The target was a THAP-type domain-containing protein from Nitrospirota.

Target sequence: MHDLTCLIKGCQARVYAPAGTHSICREHFLNFLTWRRRKGPQMFLKYAGMTMEERDPFVAEWANTIRVEEVPTAAVPKS

Starting antibody Fv, numbered sequentially along each chain: VH: QVKLVESGGGVVQPGRSLRLSCEASGFTSDDDHDHWVRQAPGKGLEWVAVIASSGRVKYYADSVKGRFTISRDNSKNTVFMQMDSLRAEDTAVYYCHRTNEDSDYSGDYWGQGTLVTVSS VL: DIQMTQSPSTLSASVGDRVTITCRASQSVVEWLAWYQQKAGKAPKLLIYKASNLQSGVPSRFSGSGSETDFTLTISSLQPDDVATYYCQQMYIPPFTFGQGTKVEIK

Backbone model:
Amino acid sequence: MHDLTCLIKGCQARVYAPAGTHSICREHFLNFLTWRRRKGPQMFLKYAGMTMEERDPFVAEWANTIRVEEVPTAAVPKS
Amino acid sequence: QVKLVESGGGVVQPGRSLRLSCEASGFTSDDDHDHWVRQAPGKGLEWVAVIASSGRVKYYADSVKGRFTISRDNSKNTVFMQMDSLRAEDTAVYYCHRTNEDSDYSGDYWGQGTLVTVSS
Amino acid sequence: DIQMTQSPSTLSASVGDRVTITCRASQSVVEWLAWYQQKAGKAPKLLIYKASNLQSGVPSRFSGSGSETDFTLTISSLQPDDVATYYCQQMYIPPFTFGQGTKVEIK
């Protein structure tokens, strides 16, 4: 269940947050939050009540909006 | 073509309970959310509660938290609101209101309302 | 909780006038704002969803605009059938609060 790398294809940044049964880096997490604004009330009425597995189709829908050429590697700070 | 019919309203004394029902007929969707909205005589609309399509997620207005409970039976055709510890300020026409989660628009339905009067 | 403030509270206009009603949210609701019409003794009726989308069966003289915190309902040419009270409702974050209403009258 714990991914060592971001779910987004080609992203090698450190994982930051869960996304369904997967994990995503900080830059993609911020992008996911922005995408959630377009889903509006679904975040409070549907997604909030879902298990991790039930969330995976939502996460996949979002992930499909990410263009390969825009993989963020420089936005994640390394400590 | 969904039709919503509320029932269960009446005149009760403060501190008593009522149970409202909202029965849906016609096509229903697994993605519909059910709300209660009330309107005191001569006043505006006040959102009261929602039960989401899954039945697992509920929200309430602060004015009714702890006193009102929204629920749905095993079928998705009837929504209830149990109203306990009723107060004079709960006097209103209560509407059930069904919304569709997908926002592409076809499914916004209102019942005709049921009157609840709380007076001594 | 997001407070919704409508302006004006009451509006008197002549048949044929352009009517504008505003709704302001205390914080962003993105585009998740609905407009309803309620005639005396009747249940509310949805006019506009997601700020600018006209509900099926609603006359084209009704339109909505705005985003984030500032929203407008416009009736391009007021008709006698439009005498009603109009409400905005944010549908973004529970509790899904309504504005206080705008009563529209014919002079």
């Amino acid at each position: 269940m714990h991914d060592l790398t971001c779910l987004i294809k080609g992203c090698q940044a450190r994982v930051y947050a869960p996304a369904g049964t997967h994990s995503i880096c900080r830059e993609h997490f911020l992008n996911f939050l922005t995408w959630r604004r377009r889903k509006g009330p679904q975040m409070f009425l549907k997604y909030a009540g879902m298990t991790m597995e039930e969330r995976d189709p939502f996460v996949a829908e979002w992930a499909n909006t990410i263009r390969v050429e825009e993989v963020p590697t420089a936005a994640v700070p390394k400590s | 073509q969904v039709k919503l019919v509320e029932s269960g309203g009446g005149v009760v004394q403060p501190g008593r309970s009522l149970r409202l029902s909202c029965e849906a007929s016609g096509f229903t969707s697994d993605d519909d959310h059910d709300h209660w909205v009330r309107q005191a005589p001569g006043k505006g609309l006040e959102w009261v509660a929602v039960i989401a399509s899954s039945g697992r997620v509920k929200y309430y207005a602060d004015s009714v938290k702890g006193r009102f409970t929204i629920s749905r039976d095993n079928s998705k055709n009837t929504v209830f609101m149990q109203m306990d510890s009723l107060r004079a300020e709960d006097t209103a026409v209560y509407y059930c209101h069904r919304t569709n989660e997908d926002s592409d628009y076809s499914g916004d339905y209102w019942g005709q309302g049921t009157l609840v009067t709380v007076s001594s | 909780d997001i407070q919704m403030t409508q302006s004006p509270s009451t509006l008197s206009a002549s048949v044929g006038d352009r009517v504008t009603i505003t709704c302001r949210a205390s914080q962003s609701v993105v585009e998740w704002l609905a407009w309803y019409q309620q005639k005396a003794g009747k249940a509310p009726k949805l006019l506009i969803y997601k700020a600018s989308n006209l509900q099926s069966g609603v006359p084209s003289r009704f339109s909505g605009s705005g985003s984030e915190t500032d929203f407008t309902l416009t009736i391009s040419s007021l008709q006698p059938d439009d005498v009603a009270t109009y409400y905005c409702q944010q549908m973004y974050i529970p509790p899904f609060t309504f504005g206080q209403g705008t009563k529209v009258e014919i002079k």

Every structure and every effect on binding described here was predicted by computer rather than measured.

## Mutant 1: VL M91R and P94R

Swapping two CDR-L3 residues for arginine, VL M91R and P94R, greatly reduced predicted binding. VL Met91 had grazed target Pro41, and VL Pro94 had rested against target Phe44. The mutant could not be placed reliably on the target, perhaps because long, charged side chains suited these nonpolar partners poorly. The starting design remained the running best.

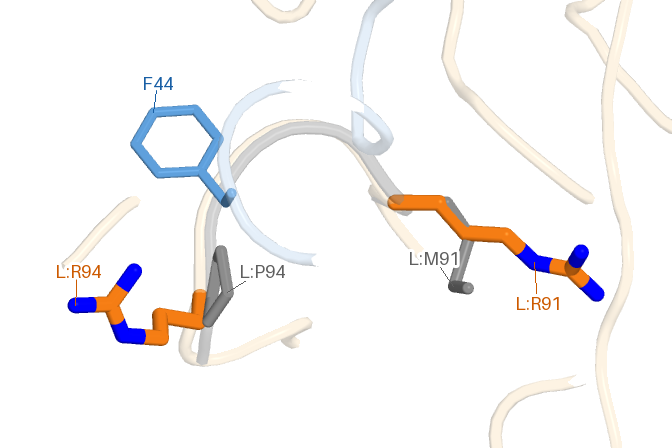
VL M91R and P94R are overlaid on the earlier pose near target Phe44, with old side chains gray, new ones orange and target residues blue. These views use one predicted model apiece and draw its polar contacts as dashes; the text goes by what most predictions agree on, which may be fewer bonds.

## Mutant 2: VL Y92W and F96L

With VL Y92W and F96L, predicted binding was sharply reduced. VL Tyr92 had lain against target Gly40, and VL Phe96 against target Pro41 and Leu45. No dependable complex emerged, so crowding at position 92 and loss of the ring at 96 both remained possible causes.

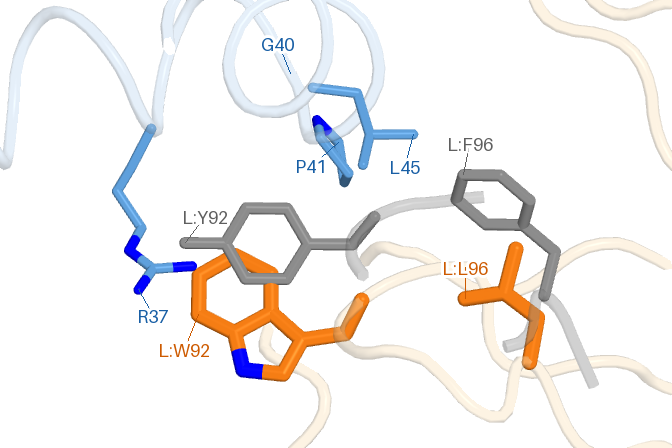
VL Y92W and F96L appear with target Arg37, Gly40, Pro41 and Leu45.

## Mutant 3: VL V30E and I93Y

Pairing VL V30E with VL I93Y strongly reduced predicted binding. VL Val30, in CDR-L1, had only brushed target Arg37, while VL Ile93, in CDR-L3, had contacted target Phe44. The mutant's placement was too uncertain to show what either new side chain did.

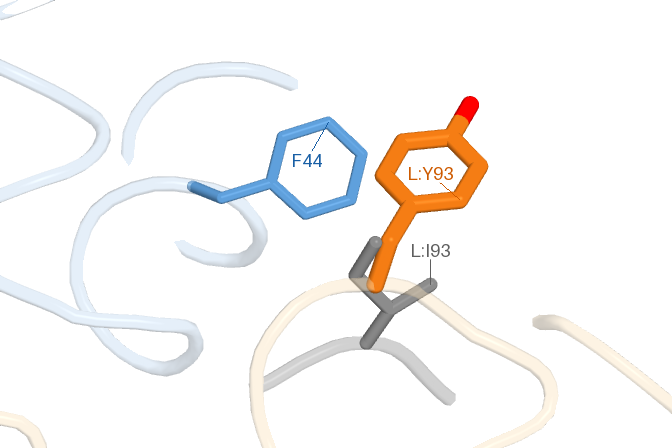
VL I93Y is shown beside target Phe44.

## Mutant 4: VL M91L and P94L

The swaps VL M91L and P94L improved predicted binding, and this mutant became the running best. VL Leu91 settled against target Pro41, which methionine had hardly reached, while VL Leu94 lightly touched target Phe44 and Leu45. Leucine probably matched this nonpolar patch better than arginine had, though neither swap could be credited alone.

Contacts also shifted elsewhere. VH His33 met target Gln42 and hydrogen-bonded to its backbone, and VH Val57 reached target Ala48. VH Arg56 lost its salt bridge to target Glu54, and VH Tyr59 lost its packing and backbone hydrogen bond with target Phe44.

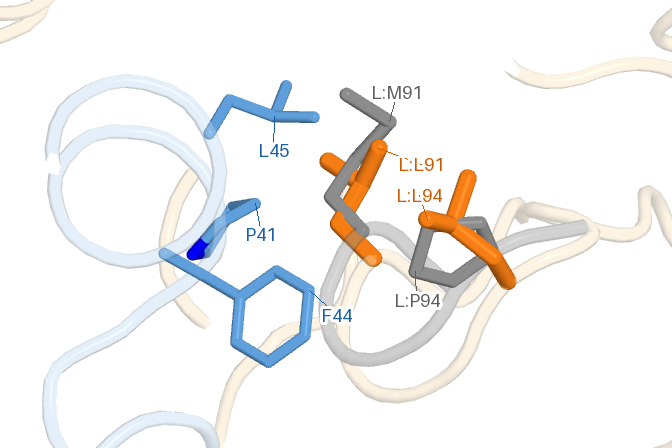
VL M91L and P94L appear near target Pro41, Phe44 and Leu45, with the old binder overlaid on the new pose.

## Mutant 5: VH E101W and VL I93T

Predicted binding was greatly reduced by VH E101W with VL I93T. In the running best, VH Glu101 of CDR-H3 lay against target Lys46, and VL Ile93 now contacted target Arg37. The swaps removed a negative charge near the lysine and shortened a nonpolar side chain. Either might have mattered, but there was no reliable structure to tell.

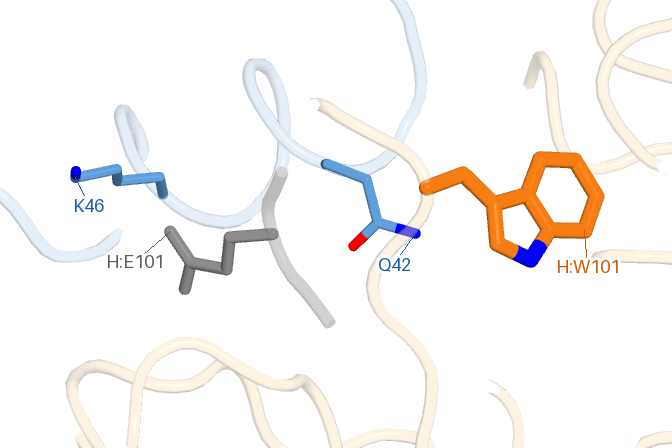
VH E101W is overlaid on the earlier pose near target Gln42 and Lys46.

## Mutant 6: VH V50F and VL I93E

Together, VH V50F and VL I93E markedly reduced predicted binding. VH Val50, in CDR-H2, had contacted target Leu45, and VL Ile93 had leaned on target Arg37. Although glutamate can pair with arginine, no convincing complex formed. A nearby opposite charge did not guarantee a gain.

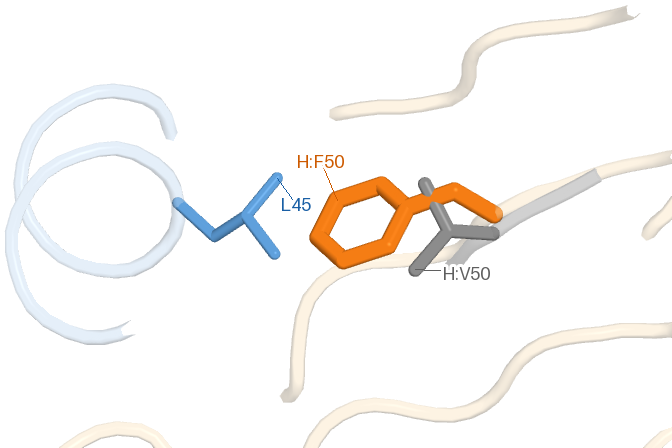
VH V50F is overlaid on the earlier pose beside target Leu45.

## Mutant 7: VH V57I

The single swap VH V57I greatly reduced predicted binding. VH Val57, in CDR-H2, had fitted against target Ala48. Isoleucine added just one carbon, yet left the binding arrangement unresolved, suggesting that there was little spare room.

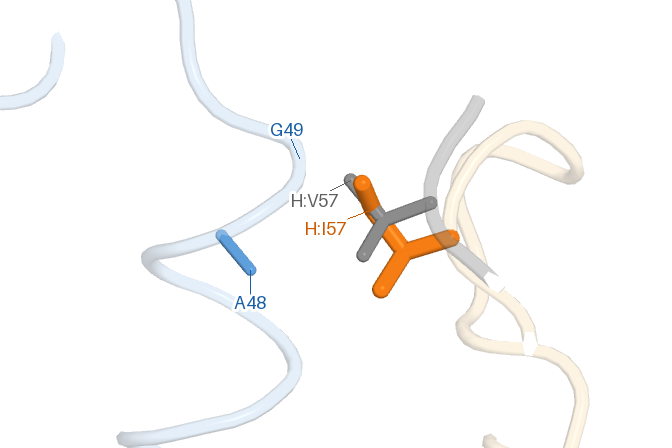
VH V57I is shown with target Ala48 and Gly49.

## Mutant 8: VH Y59V and VL L91I

Combining VH Y59V and VL L91I reduced predicted binding. VH Tyr59, in CDR-H2, had reached target Leu45, whereas the shorter valine made no consistent contact. VL Ile91 still met target Pro41, as leucine had. The missing ring was therefore the likelier cause, although the swaps were not separated.

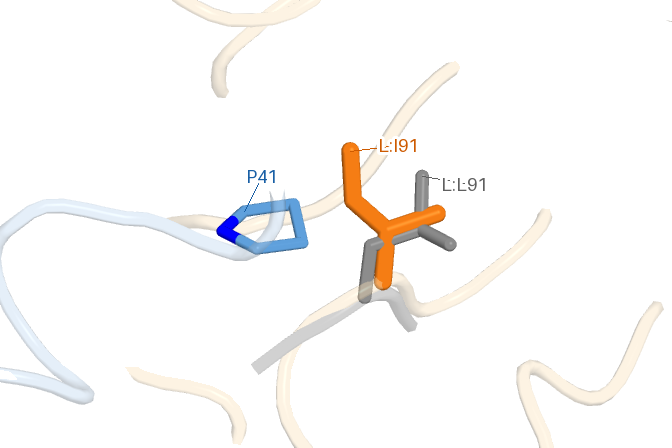
VL L91I appears beside target Pro41.

## Mutant 9: VH R56Y and VL F96E

For VH R56Y with VL F96E, predicted binding was severely reduced. VH Arg56 had hydrogen-bonded to the backbone of target Gly49, and VL Phe96 had pressed against target Pro41. The new contacts were uncertain, but losing that bond or burying a charge beside proline could have been costly.

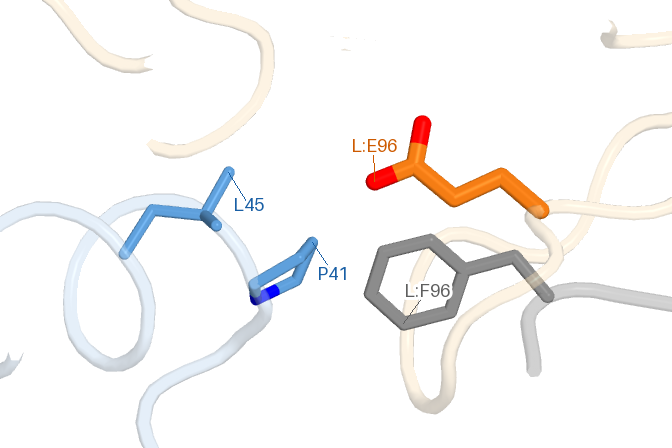
VL F96E is drawn with target Pro41 and Leu45.

## Mutant 10: VH Y59G and Y105Q

Replacing two tyrosines through VH Y59G and Y105Q greatly reduced predicted binding. VH Tyr59 had rested on target Leu45, while VH Tyr105, in CDR-H3, had skimmed target Gln42. No trustworthy structure resulted, but the outcome again fitted a need for a sizeable side chain at position 59.

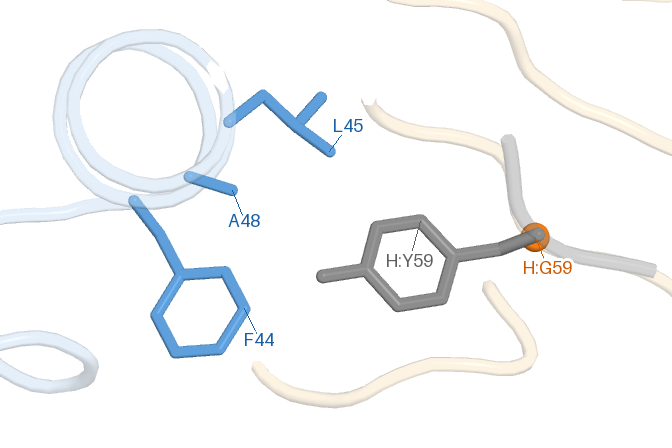
VH Y59G is overlaid on the earlier pose near target Phe44, Leu45 and Ala48.

## Mutant 11: VL I93D

On its own, VL I93D sharply reduced predicted binding. VL Ile93 had lain against target Arg37, and with aspartate the antibody found no well-defined position. Arginine has a hydrocarbon stem as well as a charged tip, so this contact may have depended more on nonpolar fit than on charge.

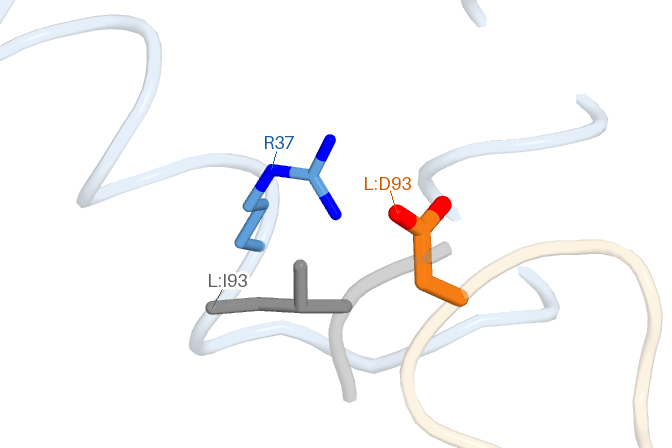
VL I93D is shown beside target Arg37.

## Mutant 12: VL W32S and I93L

Predicted binding was strongly reduced with VL W32S and I93L. VL Trp32, in CDR-L1, had spanned target Lys39, Gly40 and Pro41 and hydrogen-bonded to the backbone of target Arg38. The mutant's arrangement was unclear. Serine probably could not replace so broad a surface, though reshaping VL Ile93 beside target Arg37 may also have contributed.

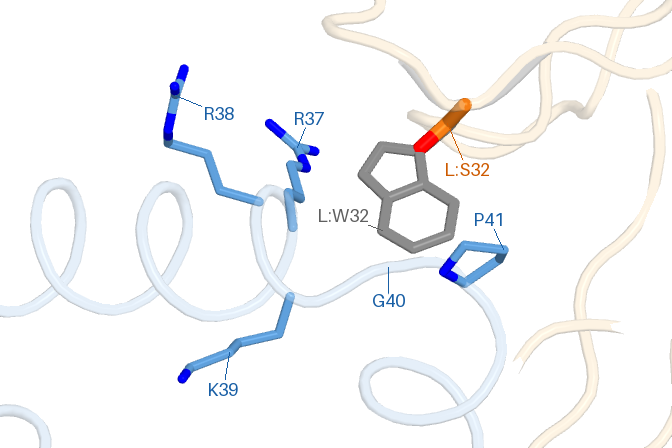
VL W32S is overlaid on the earlier pose along target Arg37 through Pro41.

## Mutant 13: VH E101Y

The lone swap VH E101Y improved predicted binding and was carried into the running best. VH Glu101 had contacted target Lys46, whereas tyrosine lay against target Pro41. Aromatic rings often sit favorably on proline, which may have outweighed the loss of the hydrogen bond from VH His33 to the backbone of target Gln42. Tryptophan in mutant 5 may have been too large, or been undermined by the accompanying swap.

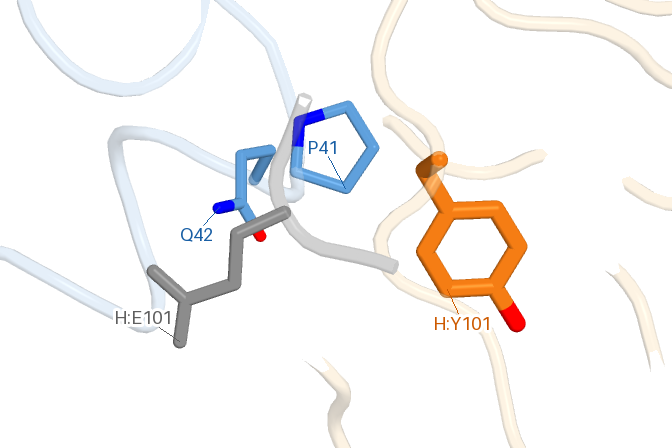
VH E101Y appears near target Pro41 and Gln42, with the old binder overlaid on the new pose.

## Mutant 14: VH G55P and VL F96Y

With VH G55P and VL F96Y, predicted binding improved, and both swaps joined the running best. VL Tyr96 kept the contact that phenylalanine had made with target Pro41. Neither glycine nor proline at VH position 55 consistently touched the target. Meanwhile, VH Ala52 left target Leu45, and VH Arg56 lost its bond to the backbone of target Gly49. These contacts did not explain the gain, though proline might have stiffened CDR-H2.

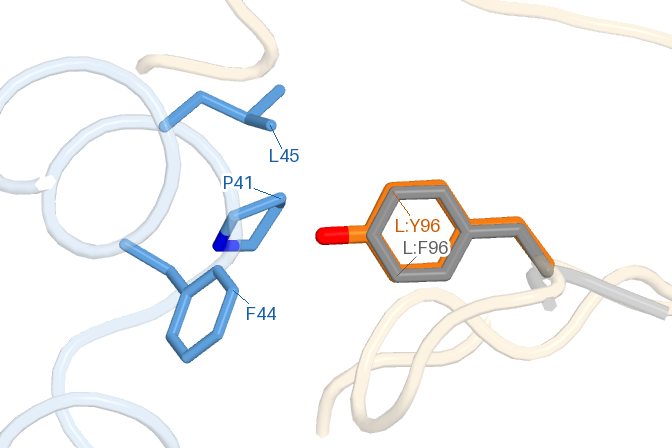
VL F96Y is drawn with target Pro41, Phe44 and Leu45.

## Mutant 15: VH V50F and VL I93W

Introducing VH V50F and VL I93W greatly reduced predicted binding. VH Val50 by now had no stable target contact. Phenylalanine reached target Leu45, but VH Tyr59 lost its hold on that residue, so one ring may have displaced the other. VL Trp93 contacted target Arg37 as isoleucine had, adding bulk without a new partner.

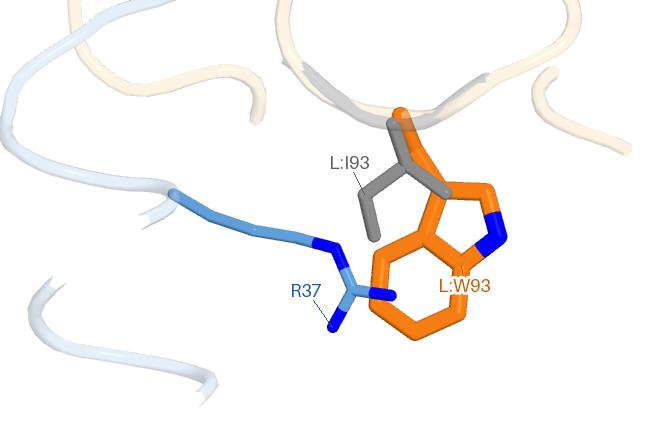
VL I93W appears beside target Arg37.

## Mutant 16: VL L91M and L94P

Restoring two starting residues through VL L91M and L94P markedly reduced predicted binding. VL Met91 still met target Pro41, but VL Pro94 lacked leucine's light contact with target Phe44 and Leu45, and VL Tyr96 came away from target Pro41. New hydrogen bonds from the backbones of VH Asp31 and Tyr101 to target Gln42 apparently did not compensate. The leucine pair may have helped position CDR-L3.

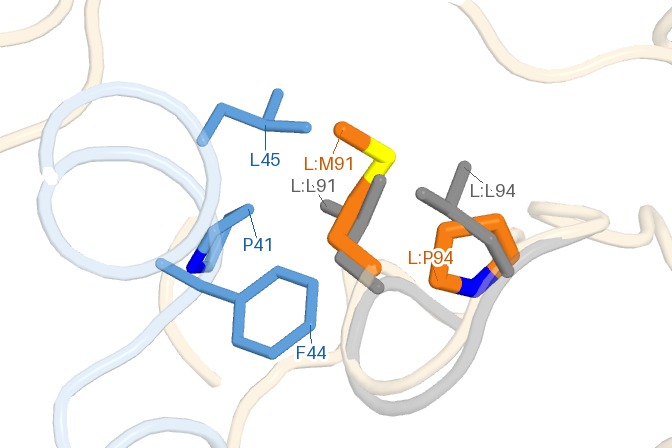
VL L91M and L94P are shown with target Pro41, Phe44 and Leu45.

## Mutant 17: VL V30E

VL V30E alone left predicted binding essentially unchanged and was not kept. Glutamate preserved valine's contact with target Arg38 and added a salt bridge, while VH Arg56 regained its bond to the backbone of target Gly49. The cost of drawing charged groups out of water may have offset these gains. The result also pointed to VL I93Y as the likelier problem in mutant 3, although the background differed.

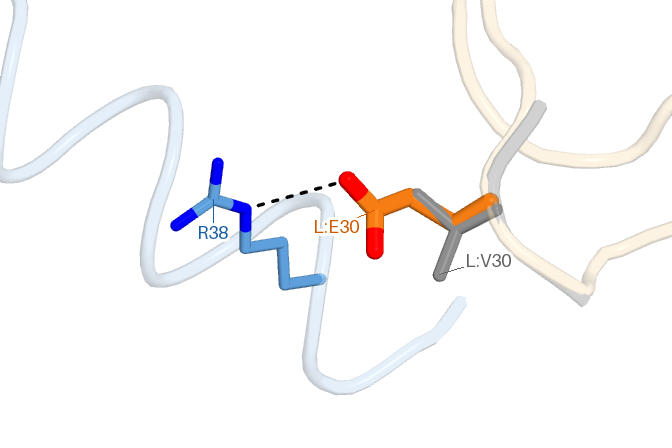
VL V30E is drawn beside target Arg38.

## The overall best

Mutant 14 was the best design, with predicted binding greatly improved over the start. It carried VH G55P and E101Y, together with VL M91L, P94L and F96Y.

Final sequence: VH: QVKLVESGGGVVQPGRSLRLSCEASGFTSDDDHDHWVRQAPGKGLEWVAVIASSPRVKYYADSVKGRFTISRDNSKNTVFMQMDSLRAEDTAVYYCHRTNYDSDYSGDYWGQGTLVTVSS VL: DIQMTQSPSTLSASVGDRVTITCRASQSVVEWLAWYQQKAGKAPKLLIYKASNLQSGVPSRFSGSGSETDFTLTISSLQPDDVATYYCQQLYILPYTFGQGTKVEIK

Its confidently modelled interface covered a mostly helical stretch of the target, from Thr34 to Gly49, with Gly40 in a connecting loop.

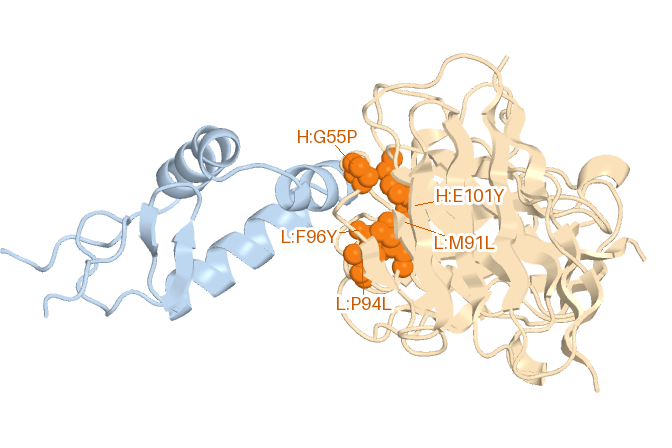
The whole final complex shows the target in pale blue, the binder in pale orange and side chains that differ from the start as orange spheres.

## What this target wanted

The predictions favored surrounding target Pro41 with aromatic and nonpolar side chains: VL Trp32, Leu91 and Tyr96, and VH Tyr101. VL Leu94 was favored as a pair with Leu91. On one side, VL Val30, Tyr92 and Ile93 lay along target Arg37 and Arg38, and VL Trp32 bonded to the Arg38 backbone. On the other, the rings of VH His33 and Tyr59 covered target Leu45, while the small VH Val57 and Ser54 met target Ala48 and Gly49. Polar support came from VH His33 bonding to target Gln42 and a salt bridge between VH Asp31 and target Lys46.

The clearest things to avoid, each tested alone, were isoleucine at VH 57 and aspartate at VL 93. Paired swaps argued less directly against any other replacement tried for VL Ile93, charges at VL 91, 94 or 96, phenylalanine at VH 50, and shrinking VL Trp32 or VH Tyr59. Although the site was rich in arginine and lysine, the predictions favored closely fitted rings and nonpolar side chains over added negative charge.